# Design review: a nanobody against a DUF7668 domain

The binder covers a face of the DUF7668 domain-containing protein from Asticcacaulis endophyticus, where strands mix hydrophobic and charged side chains and are bordered by helices and loops. Structures and effects on binding are all computed, so they are informed guesses and not measurements.

Target sequence: MPLVWKGIFVEIVSRFISGDYALSSRPVGVCEITPDRAEFIAAQIASYGDDLIELSDETWSRSVYVWMDGYWEVIIDLCMKDQGVSDLALLAKIYEGEDEKFIFKVESVYVP

Starting nanobody: EVQLLESGGGLVQPGGSLRLSCAASGRLEDFLFVAWFRQAPGKERELVSEIIGNVFTDYADSVKGRFTISRDNSKNTLYLQMNSLKPEDTAVYYCNARGRRGGLVANYWGQGTLVTVSS

Co-folded model of the target and the binder:
């Protein structure tokens, strides 16, 4: 996982921890999440039975990314207070924008 | 190993409709993403539509309002309803499913079904 991508995802998860599931306050290049998807993400995290914490370095050894002929598909396991790295996954896409900038779009949180 | 088999392609006039099907040998709901891609002659393959996390659907701008993705989990089948077809929709359409296997993304593709939109 590229360091610039890791930094952006750390910031995204920090917004979720503070309760900003719509990413209304977000880094440059990160898309806002629609209200219905934000509500779904919040509910998935709340119902998991443990508290979301900041991404730890351990999650990066489990994260995956793949090129899909126009974007990167990214899967990152979220970290929980008592469990550490969990099976609750953040699903995201990364697009190449203009001027070699990346655009980050959170798609969902997947519950196994 | 999951196998994906597309069907329903064919020749259709502009303004016509087709319904594509993708039969899966495994449970489609076990994947993080299930999708339709297409590849027109001389072009790169592109995402047409997908179901994300078994909950949300997305469409490429070029097909919004004309195409509808759906699935029937009891039949392990993904569908693409294509209405108001245009010549630029001419392509081989591929079924795709992505899930996690160990430290990798398991990425399964069908062999494709040809859609030709021509008068």
């Amino acid at each position: 996982m590229p360091l610039v991508w890791k930094g952006i995802f750390v910031e995204i998860v920090s917004r979720f921890i503070s309760g900003d599931y719509a990413l209304s306050s977000r880094p440059v290049g990160v898309c806002e999440i629609t209200p219905d998807r934000a509500e779904f993400i919040a509910a998935q995290i709340a119902s998991y039975g443990d508290d979301l914490i900041e991404l730890s370095d351990e999650t990066w050894s489990r994260s995956v990314y793949v090129w899909m002929d126009g974007y990167w598909e990214v899967i990152i396991d979220l970290c929980m207070k008592d469990q550490g790295v969990s099976d609750l996954a953040l699903l995201a896409k990364i697009y190449e924008g203009e001027d070699e900038k990346f655009i980050f779009k959170v798609e969902s949180v997947y519950v196994p | 190993e999951v196998q994906l088999l597309e069907s329903g392609g064919g020749l259709v006039q502009p303004g016509g409709s087709l319904r594509l099907s993708c039969a899966a040998s495994g449970r489609l709901e076990d994947f993080l993403f299930v999708a339709w891609f297409r590849q027109a002659p001389g072009k790169e393959r592109e995402l047409v539509s997908e179901i994300i996390g078994n909950v949300f659907t997305d469409y490429a701008d070029s097909v919004k309002g004309r195409f509808t993705i759906s699935r029937d989990n009891s039949k392990n089948t993904l569908y693409l309803q294509m209405n108001s077809l245009k010549p630029e929709d001419t392509a081989v359409y591929y079924c795709n499913a992505r899930g996690r296997r160990g430290g990798l993304v398991a990425n399964y593709w069908g062999q494709g079904t040809l859609v030709t939109v021509s008068s």

Numbering runs sequentially along each chain, with no antibody scheme. At the start, the binder's CDR1 rests on target I75, L91 and Y110, CDR2 meets R37, F40 and E107, and CDR3 reaches V64, E73 and D77. Its framework covers the target loop carrying M68, D69 and Y71. Each round mutates the baseline, the best binder so far.

Round 1. E50R, D58E, V105P and N107F together sharply weaken predicted binding. In the baseline, binder E50 and D58 form salt bridges with target K93 and R37, and V105 rests on target V64. The variant cannot be placed reliably. Reversing the charge facing K93 may hurt, but no mutation is isolated.

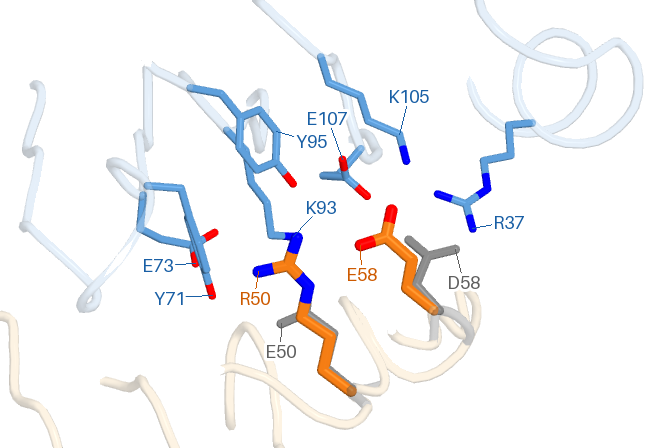
E50R and D58E, laid onto the baseline pose near target R37, K93 and E107, with old side chains gray, new ones orange and target residues blue. Dashes in these pictures mark polar contacts in a single prediction; the text follows the consensus of the predictions, so the two can differ.

Round 2. Here is what V105A does: it lowers predicted affinity steeply. The CDR3 valine lies against target V64, whereas the alanine variant has no dependable pose. A methyl group is probably too small to cover this hydrophobic patch.

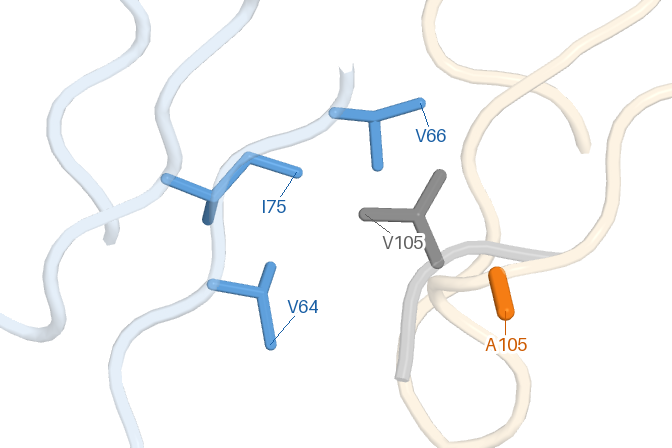
V105A beside target V64, V66 and I75.

Round 3. As a result of F56Y and R98Y, much predicted affinity is lost. Binder F56 lies against target R37 and F40, while R98 touches M68 and pairs with E73. The variant's placement is uncertain. Tyrosine cannot keep that salt bridge, though either mutation could be responsible.

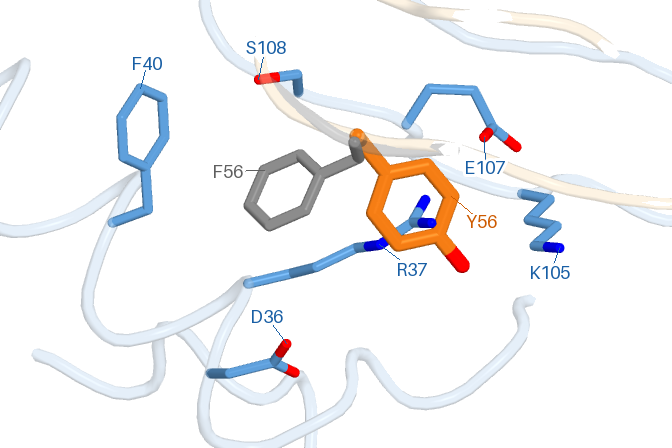
F56Y, laid onto the baseline pose near target D36, R37 and F40.

Round 4. Under I52L, predicted affinity moves downward. Leucine keeps this CDR2 position's contact with target E107 and adds S108, and binder R98 gains a hydrogen bond to Y71. However, binder L32 leaves target I75 and L47 leaves Y71, suggesting that the different branching shifts the fit.

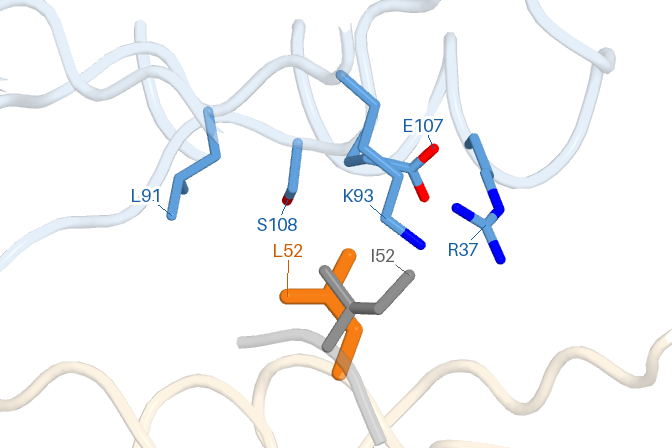
I52L beside target E107 and S108.

Round 5. When A106L goes into the binder, predicted affinity rises, and this becomes the baseline. Neither side chain at this CDR3 position touches the target consistently. Elsewhere, binder N54 and R100 gain contact with target Y110 and V64, and R98 hydrogen-bonds to Y71. The benefit is presumably indirect, perhaps through loop shape.

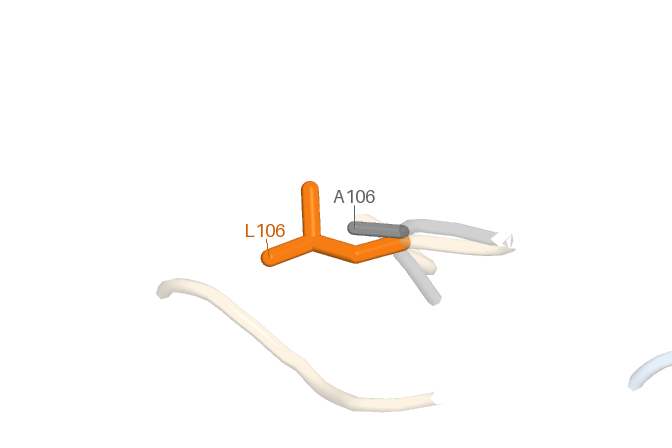
A106L, with no target residue close enough to draw.

Round 6. R100L greatly weakens predicted binding. Leucine preserves the CDR3 arginine's contacts with target V64 and I75, but gives up the salt bridge to D77 and the hydrogen bond to the R62 backbone. Hydrophobic contact alone appears insufficient here.

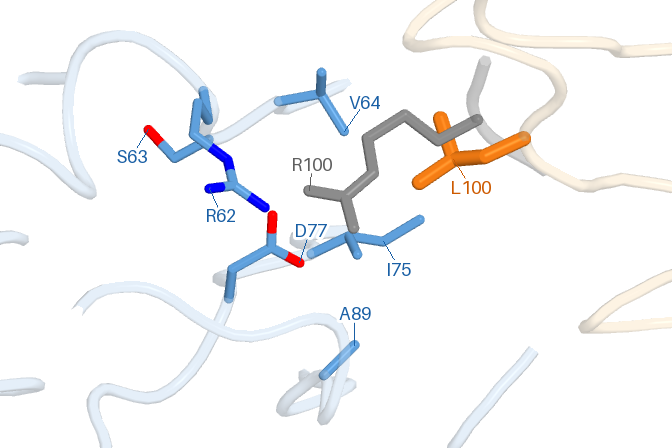
R100L among target R62, V64, I75 and D77.

Round 7. F33S, G53Y, G103Y and N107F lower predicted affinity substantially. The new rings all find partners: Y53 meets target F40 and Y110, Y103 meets R62, and F107 meets V66, M68 and E73. But serine abandons the contacts of binder F33 with target E73 and L91. That loss or crowding by the rings may outweigh the additions.

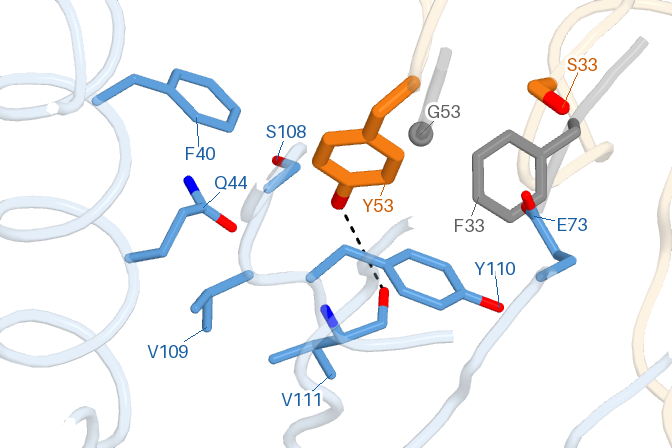
G53Y and F33S near target F40, E73, Y110 and V111.

Round 8. With G53V and V55R, predicted affinity is gained, and both CDR2 mutations enter the baseline. Where glycine only grazes the target, valine sits against F40, S108 and Y110, while position 55 stays on F40. Binder F56 also reaches target D36 and the T57 backbone hydrogen-bonds to R37, although N54 lets go of Y110. Filling the space at 53 is a plausible, unisolated cause.

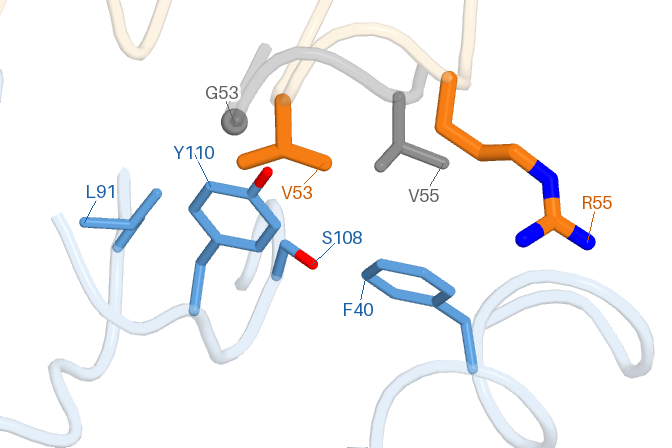
G53V and V55R beside target F40, S108 and Y110.

Round 9. Under F56E, T57D, R98N and R100Y, predicted affinity moves far downward. CDR2 loses its aromatic cover of target D36, R37 and F40, along with the backbone bond to R37. In CDR3, N98 and Y100 offer hydrogen bonds to target E73 and D77 in place of salt bridges. Neutral donors may serve these acids poorly, but the losses cannot be separated.

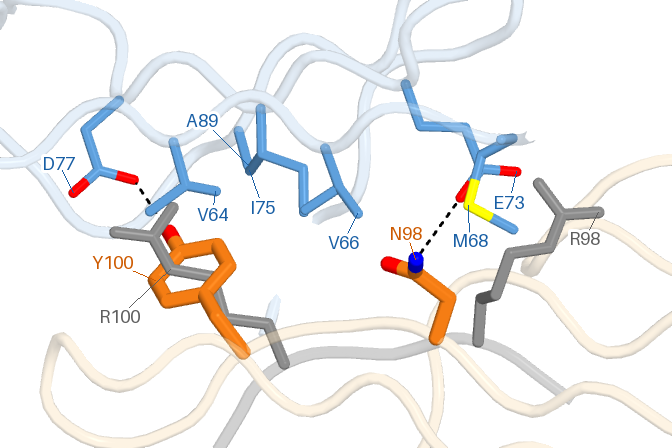
R100Y and R98N near target E73, I75 and D77.

Round 10. When L32A, F33V, R101K and V105F go in, predicted affinity roughly holds, and the baseline stays. In CDR1, A32 keeps only target Y110, and V33 merely brushes E73 and L91. Position 101 remains without a stable partner. F105 extends from target V64 and V66 to I75, possibly offsetting the thinner CDR1 contact.

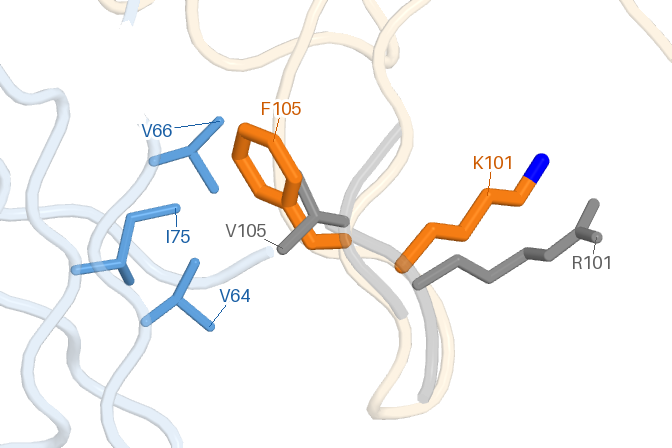
V105F and R101K, with target V64, V66 and I75.

Round 11. R100P severely weakens predicted binding. The arginine's contacts with target R62, I75 and D77 all disappear. Proline has neither the reach nor the charge to replace them, and may also distort CDR3.

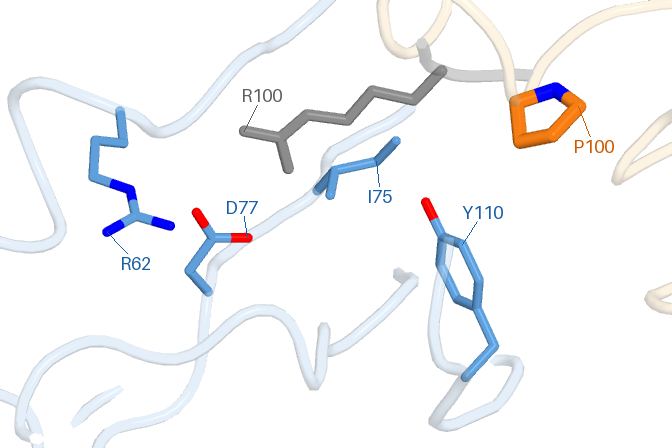
R100P near target R62, I75 and D77.

Round 12. I52R lowers predicted affinity drastically. Isoleucine rests against target E107, so a positive charge might seem suitable, yet the variant finds no reliable pose. Taken with I52L, this suggests that the position needs a compact shape more than a complementary charge.

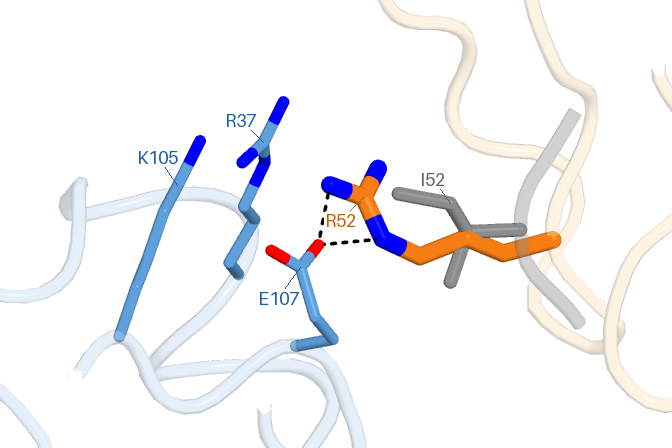
I52R near target R37, K105 and E107.

Round 13. As a result of E29L, L32A, R100K and V105L, predicted affinity is gained, and all are carried forward. K100 keeps the arginine's links to target D77, I75 and the R62 backbone. It adds contact with S63 and V64 and a backbone hydrogen bond to Y110, despite nearing the positive charge of R62. L105 still covers target V64 and V66, A32 keeps L91 and Y110 but drops P112, and position 29 stays unengaged. Lysine shows the clearest change, but the credit belongs to the set.

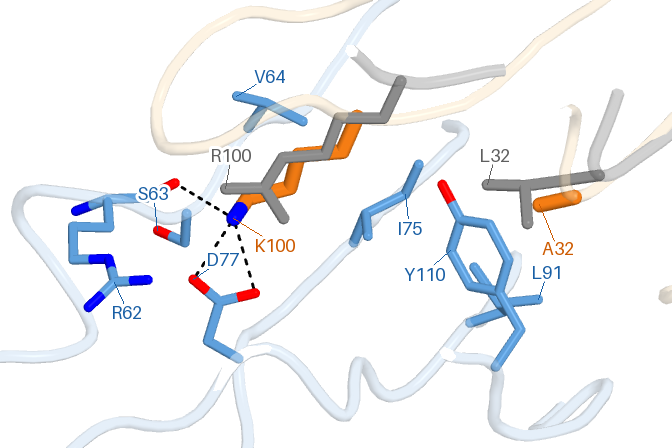
R100K and L32A among target R62, V64, D77, L91 and Y110.

Round 14. Under G103Y, predicted affinity hardly moves, so glycine stays. Tyrosine turns a glancing CDR3 contact into a firmer one with target R62, apparently to little benefit. This hints that the drop in round 7 comes from the other mutations.

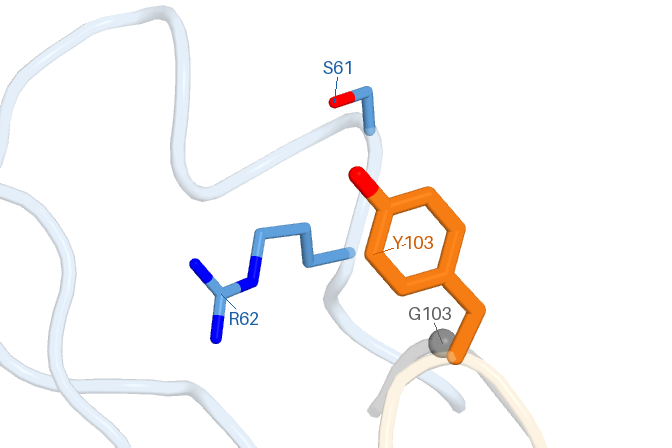
G103Y beside target S61 and R62.

Round 15. When A32L and V53L go in, predicted affinity falls. L32 touches target L91 and Y110, as alanine does. L53 keeps Y110 but trades F40 and S108 for L91, and binder F56 slips off target D36. Leucine probably fits position 53 less well than valine, though it is not tested alone.

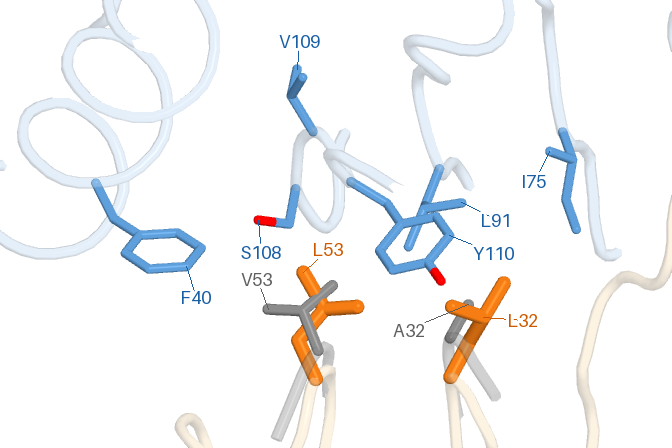
V53L and A32L near target F40, L91, S108 and Y110.

Round 16. D30F has little effect on predicted binding and is not kept. Aspartate skims target Y110, and phenylalanine only skims Y110 and P112. This CDR1 position seems too peripheral for a ring to help.

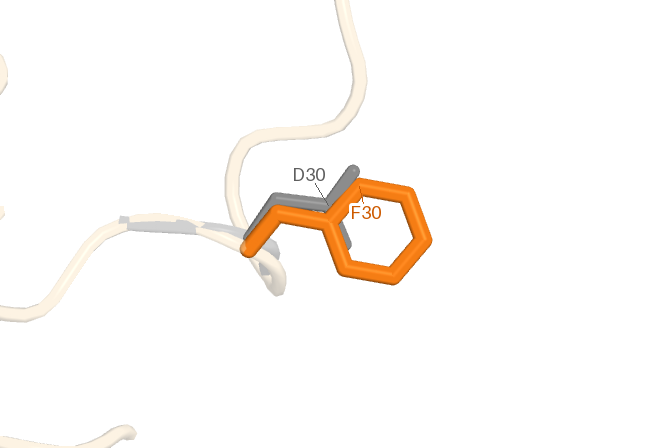
D30F, with no target residue close enough to draw.

Round 17. I52M, R55W, R98K and K100A lower predicted affinity heavily. M52 still touches target E107, but W55 leaves F40. K98 retains the salt bridge to target E73 without the hydrogen bond to Y71. A100 loses the bonds to target D77 and R62, echoing earlier uncharged replacements, although the other mutations may contribute.

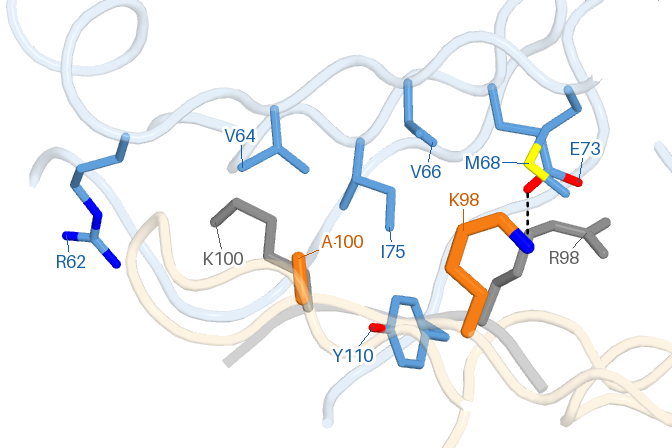
K100A and R98K near target R62, M68, E73 and I75.

Round 18. With R55S, predicted affinity is neither clearly gained nor lost, and arginine stays. Serine also touches target F40, so length and charge seem dispensable here. This points toward G53V as the useful part of round 8.

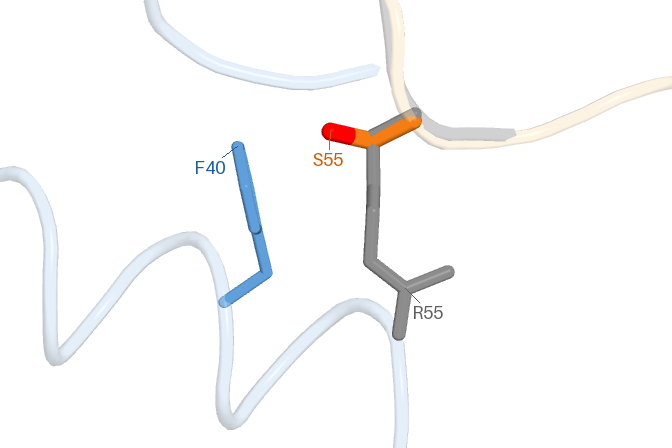
R55S beside target F40.

Round 19. Under A32L and L105Y, predicted affinity barely moves, leaving the baseline in place. L32 regains target P112, while Y105 keeps V64 and V66, adds I75 and hydrogen-bonds to E73. Meanwhile, binder K100 picks up P112 but loses V64 and its backbone bond to Y110. These changes may cancel out.

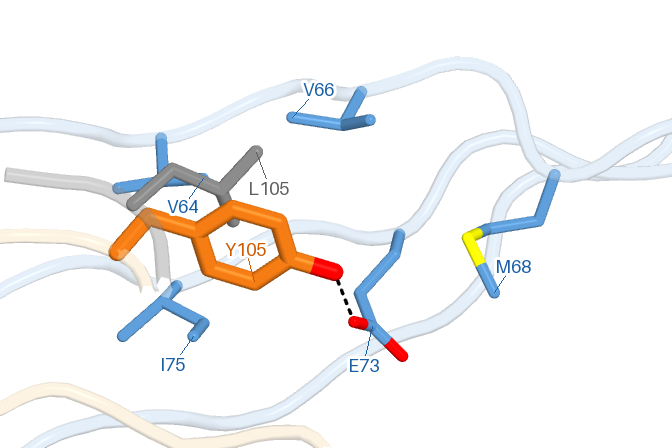
L105Y among target V64, V66, E73 and I75.

The best design is that of round 13, carrying E29L, L32A, G53V, V55R, R100K, V105L and A106L. Its interface is modelled with confidence, and it is predicted to bind far better than the start.

Final nanobody: EVQLLESGGGLVQPGGSLRLSCAASGRLLDFAFVAWFRQAPGKERELVSEIIVNRFTDYADSVKGRFTISRDNSKNTLYLQMNSLKPEDTAVYYCNARGKRGGLLLNYWGQGTLVTVSS

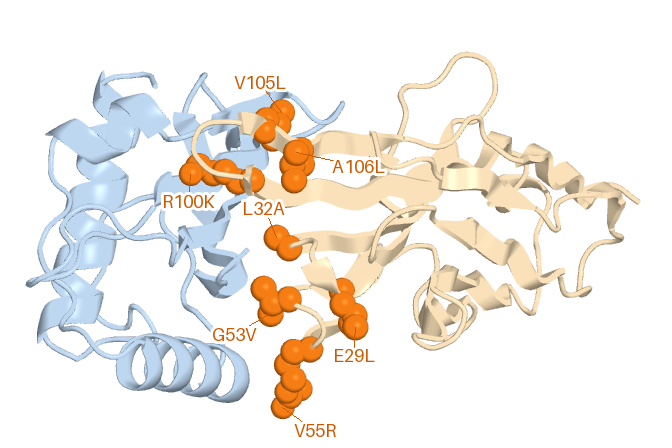
The final complex, with the target pale blue, the binder pale orange and side chains that differ from the start as orange spheres.

Against this target, the predictions favor a long, positive side chain at binder position 100, reaching across target I75 to D77 and the R62 backbone. Every uncharged replacement tried there belongs to a much poorer design. Position 105 needs hydrophobic bulk over target V64 and V66: valine, leucine and aromatic rings all appear workable, while alanine does not. Leucine at 106 helps without touching the target.

In CDR2, the predictions favor isoleucine at 52 against target E107 and valine at 53 between F40 and Y110. Binder F56 on target R37 and F40, and R98 on E73, are worth keeping, although neither is changed alone. The same caution applies to the salt bridges from binder E50 and D58 to target K93 and R37. The framework contacts with target M68, D69 and Y71 are untested. Avoid leucine or arginine at 52 and loss of charge at 100, and expect little from rings at 30 or 103 or from charge at 55.